# Interface mutations in a minibinder against a Flavobacterium DUF4258 protein

A tryptophan on a strand near the C terminus is the landmark of this site on the target, a DUF4258 domain-containing protein from Flavobacterium. The site also includes leucines, tyrosines and a group of basic side chains.

Target sequence: MITKEEAHDILKKYLGKKRRDYITISPVNEIQLKENKKILYGDYESEYLTVYIARYSALWGMEERGVVVYIAAETGDVLYSLSSHGWVEELE

Starting binder, 90 residues: NNKGKYRILAIPVELSSGEIVELVIKIPKKGFPVYVDSILVKEVDEKSISPADYLKSPDALKDIKKVHPEYPDSDIERIRNMLLDLVLRN

Computed backbone of the complex, before any changes:
């Protein structure tokens, strides 16, 4: 299982790879671990995984929006993200 | 890939406890399930009631409380309101 520090680094790398400029990103101590989360979207749909939950914010036009990101705790795979405006973003 | 099966509407919410949970509505062509923290609250039949009308009804609060009796009533009310706002915006 990866650490919270590793999950934080994975999120930073992921956002850099996507060229997504963030305003804020969850510090390590605010990353939550959640066991037995049912995955409702994507390739792991209907599986139960242990995940890290991290946040970032970014500008969406002129509005700062919060985004929650789920990272598989066993693999470090970025699973999907949810914006404060109610969309599940597909991962590439 | 969810091609052709569902339109997924989801929002994260922070409970008064600090816990971050996921509110999810999947909107297939026929009916829509509602999830709070990965637990099915209700499979709403769109032929019987619209998602917005269900969420406005007192039944939505009762159904959320039934699956999450440990949540304070203030969190349950907030969850319902956020689900309703999610549906109305989309």
């Amino acid at each position: 299982m990866i650490t919270k520090e590793e999950a934080h680094d994975i999120l930073k790398k992921y956002l850099g790879k996507k060229r997504r400029d963030y305003i804020t990103i969850s510090p390590v101590n605010e990353i939550q671990l959640k066991e037995n989360k049912k995955i409702l979207y994507g390739d792991y749909e209907s599986e139960y995984l242990t995940v890290y939950i991290a946040r970032y914010s970014a500008l969406w036009g002129m509005e700062e929006r919060g985004v929650v990101v789920y990272i598989a705790a066993e693999t470090g795979d970025v699973l999907y993200s949810l914006s404060s405006h109610g969309w599940v973003e597909e991962l590439e | 890939n969810n091609k052709g099966k569902y339109r997924i509407l989801a929002i994260p919410v922070e409970l008064s406890s600090g816990e971050i949970v996921e509110l999810v509505i999947k909107i297939p062509k026929k009916g829509f399930p509602v999830y709070v923290d990965s637990i099915l609250v209700k499979e709403v039949d769109e032929k019987s009631i619209s998602p917005a009308d269900y969420l406005k009804s007192p039944d939505a609060l009762k159904d959320i409380k039934k699956v999450h009796p440990e949540y304070p009533d203030s969190d349950i009310e907030r969850i319902r309101n956020m689900l309703l706002d999610l549906v109305l915006r989309n």

All structures and binding effects described here are computed predictions, not experimental observations. Each variant is built on and compared with the template, meaning the best design so far. Mutations are always in the binder.

## The first strand and the basic patch

Variant 1 combines I8→F and E14→D in the binder's first strand. I8 rests against target Y41 and V88, while E14 forms a salt bridge with target R55. The model suggests that the pair lowers affinity. No reliable pose emerges, but phenylalanine may be too bulky, or aspartate too short to reach the arginine.

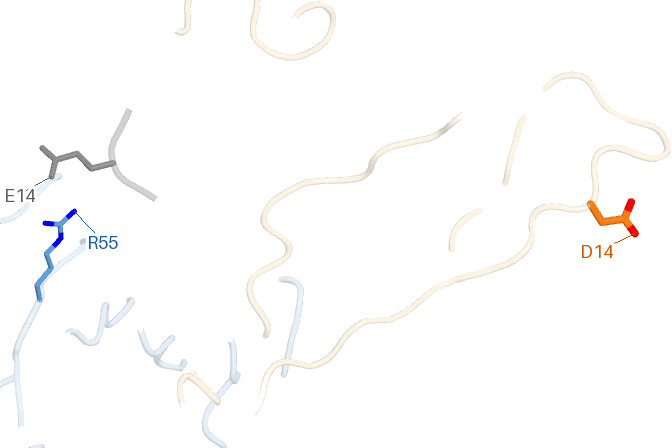
E14→D near target R55, overlaid on the template pose, with the old side chain gray, the new one orange and target residues blue. Each close-up shows one of several predicted models, with close polar atoms joined by dashes; the text counts only contacts that most of the models share.

Variant 2 pairs I8→K with E22→D. On the second strand, E22 forms a salt bridge with target K37, hydrogen-bonds to target Y70 and Y80, and contacts target L82. The predicted result is a setback. The binder cannot be placed with confidence; a charge in a hydrophobic contact and a shortened acid are both plausible causes.

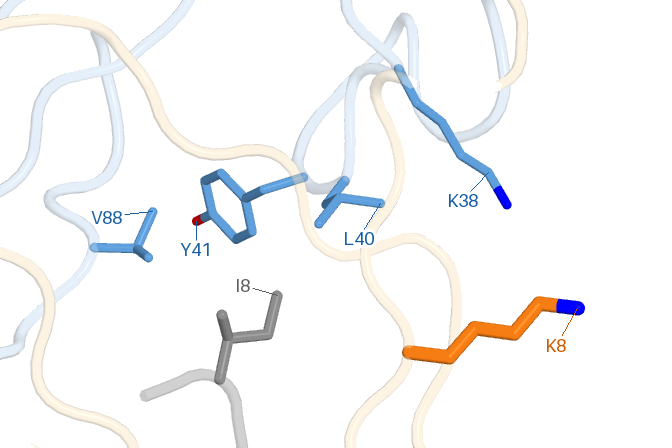
I8→K overlaid on the template pose, with target K38, L40, Y41 and V88.

Variant 3 carries A10→V and E14→M. A10 lies against target L82 and shares a backbone hydrogen bond with target G86, and E14 pairs with target R55. This binder is expected to engage the target less tightly than the template does. Its pose is uncertain, although methionine cannot form the salt bridge and valine may crowd the closely apposed backbones.

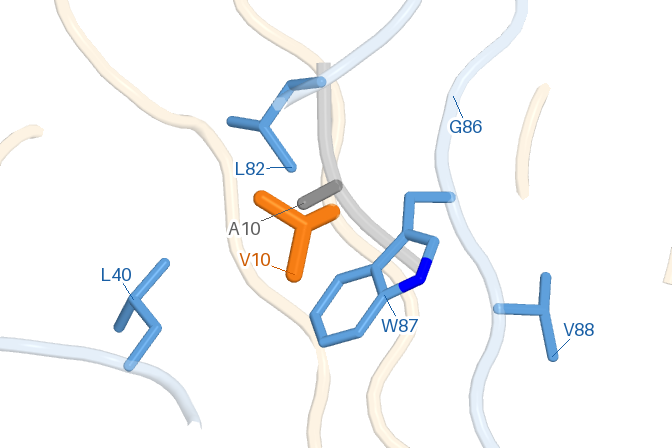
A10→V with target L40, L82, G86, W87 and V88.

Variant 4 joins A10→V to R89→G, in the third helix, where the arginine only grazes target S84 and H85. With these mutations, modelled affinity decreases. Again there is no dependable pose. The recurrence of valine suggests limited room at position 10, though glycine could also weaken the helix.

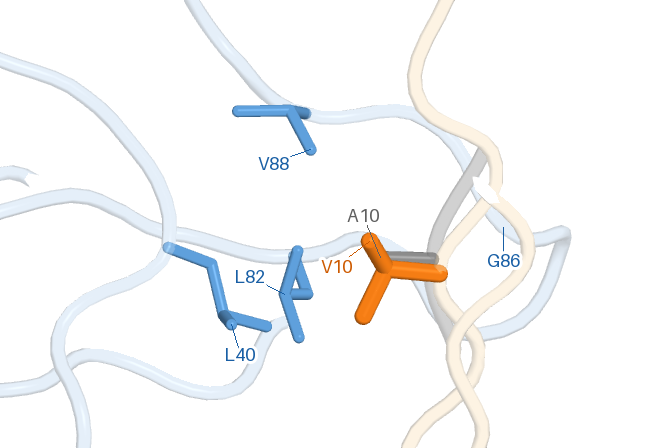
A10→V with target L40, L82, G86 and V88.

## Position 7 and the outlying helices

Variant 5 introduces R7→N and D63→N. R7, on the first strand, leans on the landmark tryptophan, target W87, whereas D63 in the second helix has no lasting target contact. With both changes, the predicted interaction is greatly reinforced, and this variant becomes the template. Neither asparagine touches the target consistently, so the contacts do not explain the gain.

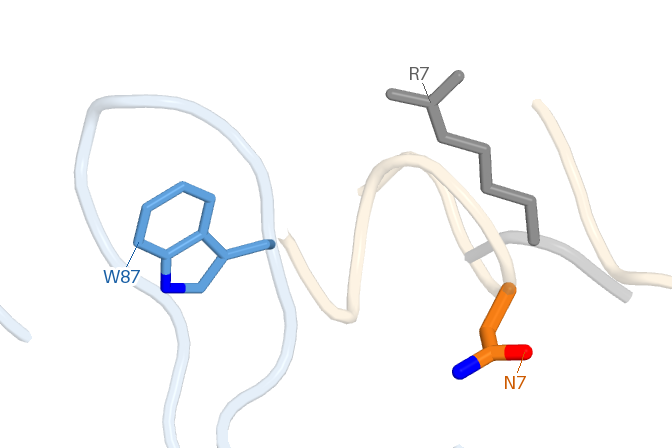
R7→N beside target W87.

Variant 6 makes the reversion N7→R together with E77→I in the third helix. Neither outgoing residue holds a steady contact with the target. Taken together, the mutations appear in the model to disfavor binding strongly. No trustworthy pose is obtained, and this comparison cannot separate their effects.

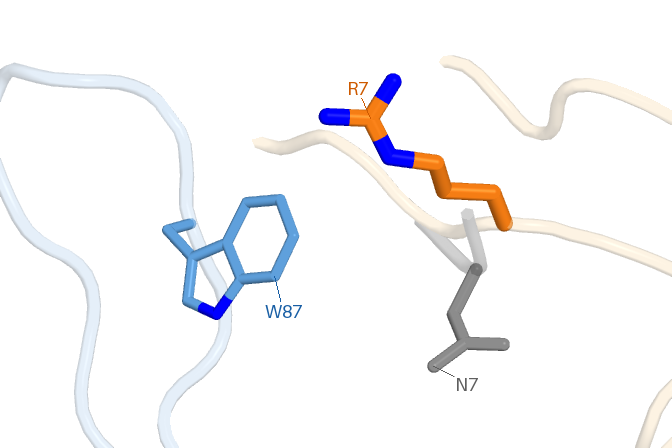
N7→R beside target W87.

Variant 7 combines E77→I with P72→L, at a loop position that also lacks a stable target contact. The model suggests that affinity ends up far lower, and it gives no convincing pose. E77→I is common to this variant and the previous one, so losing that helix charge may be harmful, perhaps through the binder's own fold.

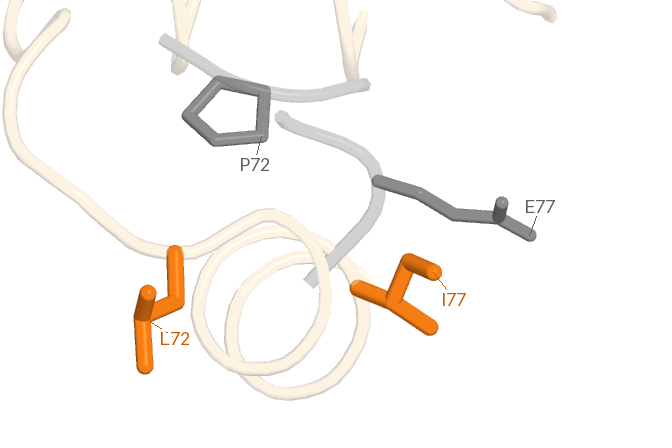
P72→L and E77→I overlaid on the template pose, with no target residue near enough to draw.

## The strands across the hydrophobic center

Variant 8 brings together A10→V and E14→D. In the current template, A10 lightly brushes target L40, L82, G86 and W87, and E14 retains its salt bridge with target R55. The prediction amounts to a large setback. The pose is unresolved, but the result fits a preference for a small residue at position 10, a long acid at position 14, or both.

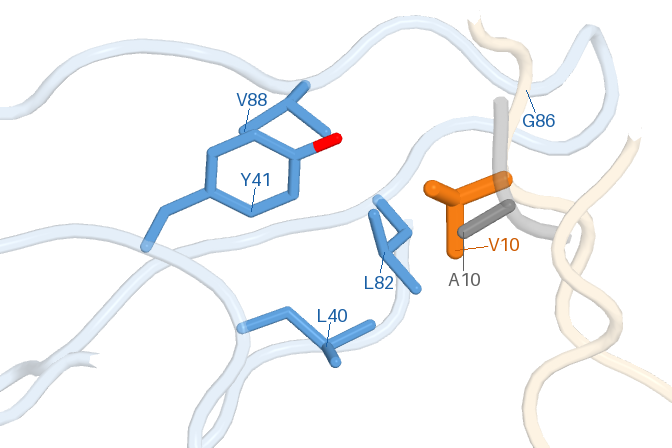
A10→V with target L40, Y41, L82, G86 and V88.

Variant 9 carries I8→E and G18→D. I8 nestles against target L40, Y41 and V88, and the backbone of G18 hydrogen-bonds to target Q32. The binder bearing these mutations is predicted to engage far less tightly than the template. No clear pose results. Glutamate probably suits the nonpolar patch poorly, and aspartate may strain a backbone shape available to glycine.

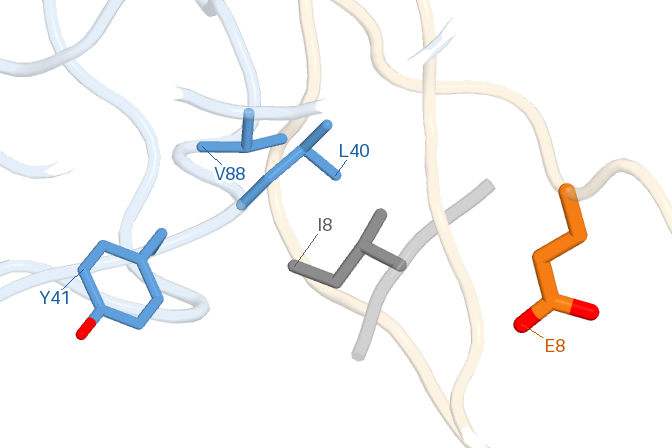
I8→E overlaid on the template pose, with target L40, Y41 and V88.

Variant 10 shortens two second-strand residues through E22→D and V24→A. E22 pairs with target K37, hydrogen-bonds to target Y80 and contacts target L40 and L82; V24 also meets that L40. After these changes, affinity is expected to fall sharply.

D22 keeps only the salt bridge, while A24 still reaches target L40. Binder I8 loses target Y41, and new contacts from binder P12 to target S83 and binder I20 to target K34 apparently do not compensate. Charge alone may therefore be insufficient at position 22, although the smaller residue at 24 could contribute.

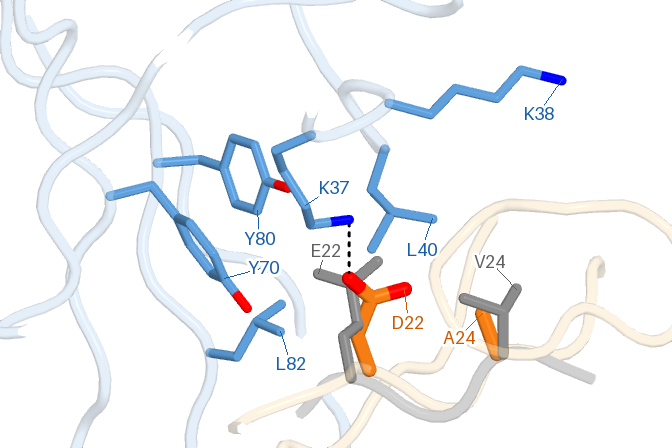
E22→D and V24→A with target K37, K38, L40, Y70, Y80 and L82.

Variant 11 combines E22→R, at the acid paired with target K37, and Y35→S, at a third-strand tyrosine lying against target K38. As a result, the computed interaction is severely undermined. The binder has no well-defined placement. Repulsion between arginine and the target lysine is a likely factor, as is the loss of aromatic packing.

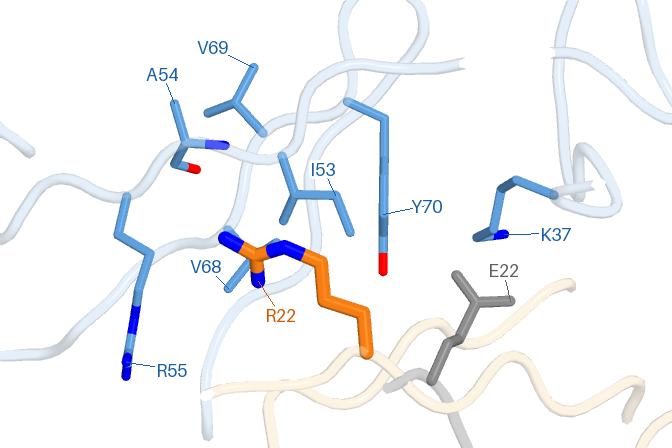
E22→R overlaid on the template pose, with target residues including K37, I53, R55 and Y70.

## The interface margins and the target's C-terminal strand

Variant 12 carries V21→A and K30→E. V21, on the second strand, just reaches target K34, and K30 hydrogen-bonds from a loop to target S46. As a pair, the mutations appear to disfavor predicted binding strongly. Without a reliable pose, weaker support for the strand and disruption of the loop contact both remain possible.

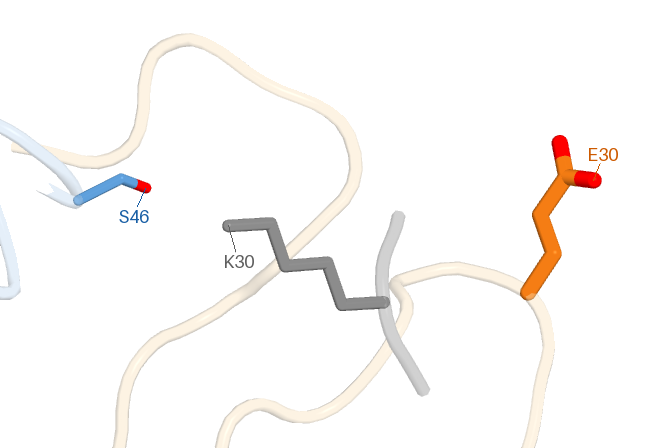
K30→E overlaid on the template pose, with target S46.

Variant 13 introduces V13→A on the first strand and P33→E on the third, neither position being in regular contact with the target. The model suggests higher affinity, and both mutations pass into the template.

The new side chains also make no persistent contact. Elsewhere, binder P12 gains packing against target S83, the binder's I20 backbone bonds to target K34, and binder E22 bonds to target Y41. Contacts from binder I8 to target V88 and binder R89 to target H85 disappear. The benefit is probably indirect, perhaps a resettling of the binder's sheet.

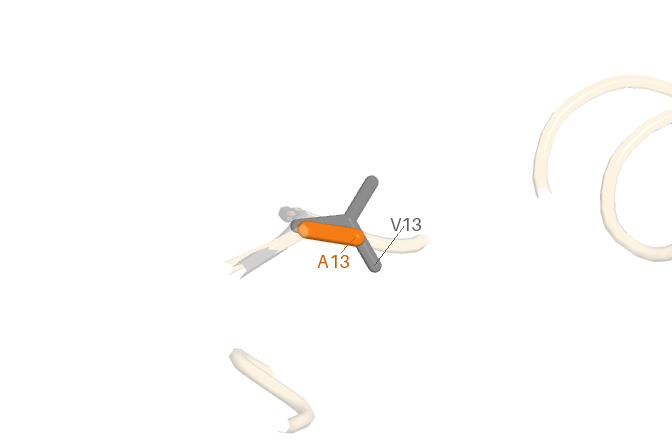
V13→A, with no target residue within drawing range.

Variant 14 pairs N7→R with P72→L, replacing two residues without steady target partners. The computed verdict is an improvement, and this variant becomes the template.

R7 now lies against target E90, while L72 has no stable partner. Binder Y6 gains packing and a backbone hydrogen bond with target L91, and binder I8 reaches target W87. In exchange, binder A10 and R89 lose hydrogen bonds to target G86 and S84, respectively, and binder V24 leaves target Y41. Altered pairing along the target's terminal strand may account for the gain. Both mutations previously fared badly alongside E77→I, which adds to the suspicion of that change, although the template has also changed since.

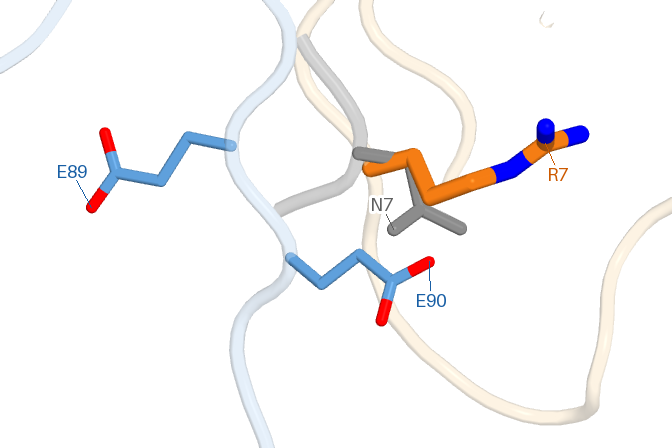
N7→R with target E89 and E90.

## Salt bridges and neighboring aliphatic contacts

Variant 15 reverses two charges through R7→E and E22→K. R7 contacts target E90, while E22 pairs with target K37, hydrogen-bonds to target Y41 and Y80, and touches target L82. This binder is predicted to hold the target far less tightly than the template does. Its pose is undetermined, but each mutation would put like charges together.

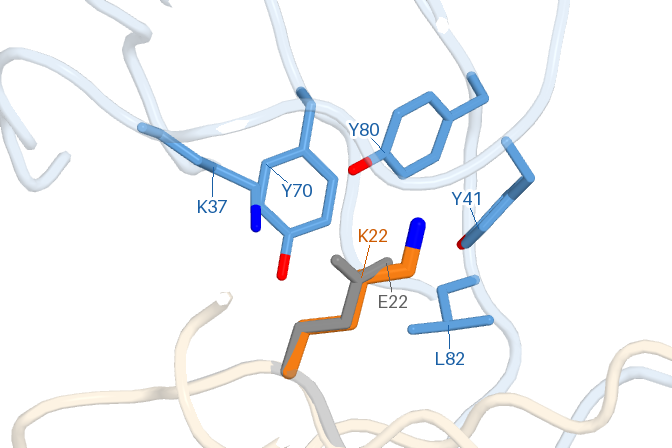
E22→K overlaid on the template pose, with target K37, Y41, Y70, Y80 and L82.

Variant 16 carries I8→M and E19→L. I8 sits against target Y41 and W87 and shares a backbone hydrogen bond with target E89; E19 forms a second-strand salt bridge with target K34. With this pair, predicted affinity decreases.

M8 retains only target Y41, and L19 merely skims target Q32. Binder R7 also loses target E90, and binder A10 loses target Y41 and L82. Flexible methionine may anchor the strand less well than branched isoleucine, and the missing salt bridge may add to the cost.

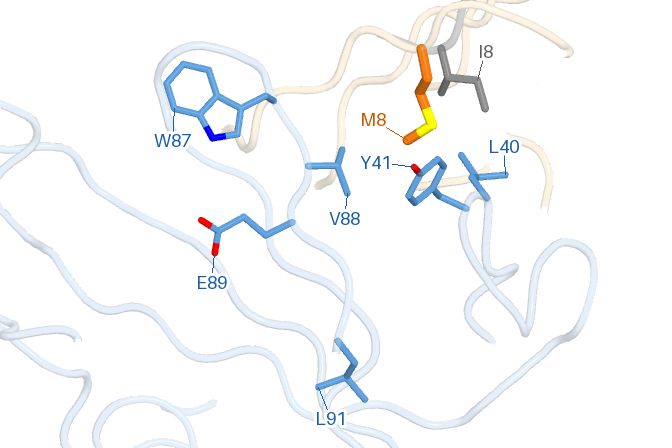
I8→M with target L40, Y41, W87, V88, E89 and L91.

Variant 17 combines I20→V and D37→E. I20 contacts target Q32, I53, R55 and V68 and bonds to that Q32 through its backbone, while loop residue D37 pairs with target K34. The modelled interaction is essentially undisturbed, and the template is retained.

V20 keeps the same partners and adds a backbone bond to target K34. E37 forms salt bridges with both target K34 and K37. These positions seem to tolerate conservative changes, but the added contacts bring no clear predicted benefit.

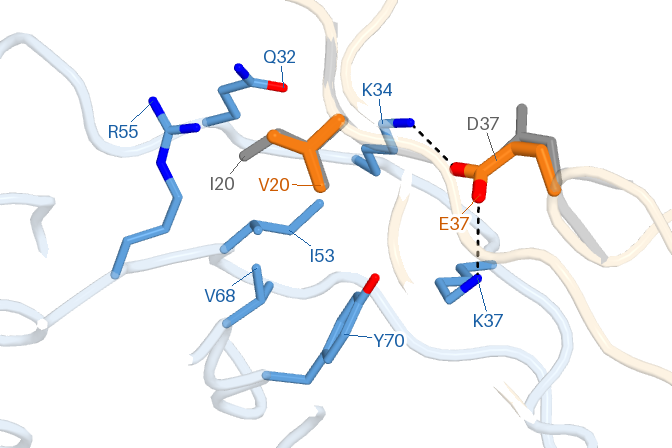
I20→V and D37→E with target Q32, K34, K37, I53, R55, V68 and Y70.

## The whole interface

The best design overall is variant 14, which has a confidently modelled interface and is predicted to bind far better than the start. It carries V13→A, P33→E, D63→N and P72→L, with position 7 back to arginine. None of the four makes a steady target contact when introduced, so their influence is presumably indirect.

Final sequence: NNKGKYRILAIPAELSSGEIVELVIKIPKKGFEVYVDSILVKEVDEKSISPADYLKSPDALKNIKKVHPEYLDSDIERIRNMLLDLVLRN

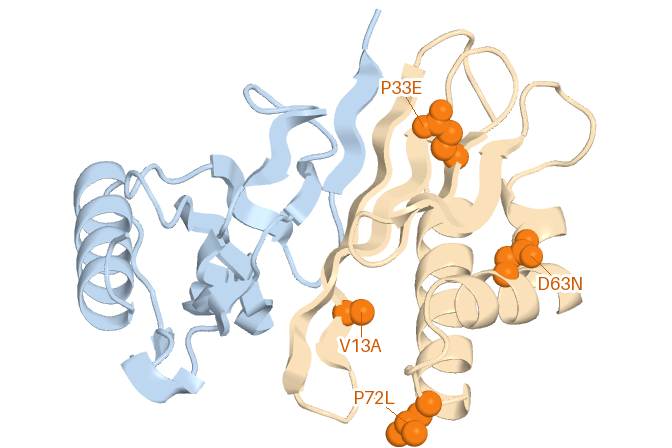
The final complex, with the target pale blue, the binder pale orange and side chains that differ from the start as orange spheres.

The predictions favor a binder whose first strand pairs with the target's C-terminal strand, through backbone bonds from binder Y6, I8 and A10 to target L91, E89 and W87. They favor isoleucine at position 8 against target Y41 and W87, and a small residue at position 10 beside target L82. Binder P12, I20 and V24 supply further nonpolar packing, with valine apparently acceptable at position 20.

The target's basic residues call for acids: binder E14 for target R55, binder E19 and an acid at position 37 for target K34, and binder E22, long enough to reach both target K37 and the nearby tyrosines.

Because mutations come in pairs, individual preferences remain inferences. With that caveat, the predictions argue against charged, aromatic or more flexible residues at position 8, valine at 10, shortening or removing the acids at 14 and 22, and isoleucine at 77. They favor preserving the central contacts while exploring the supporting scaffold, where changes can help or harm considerably.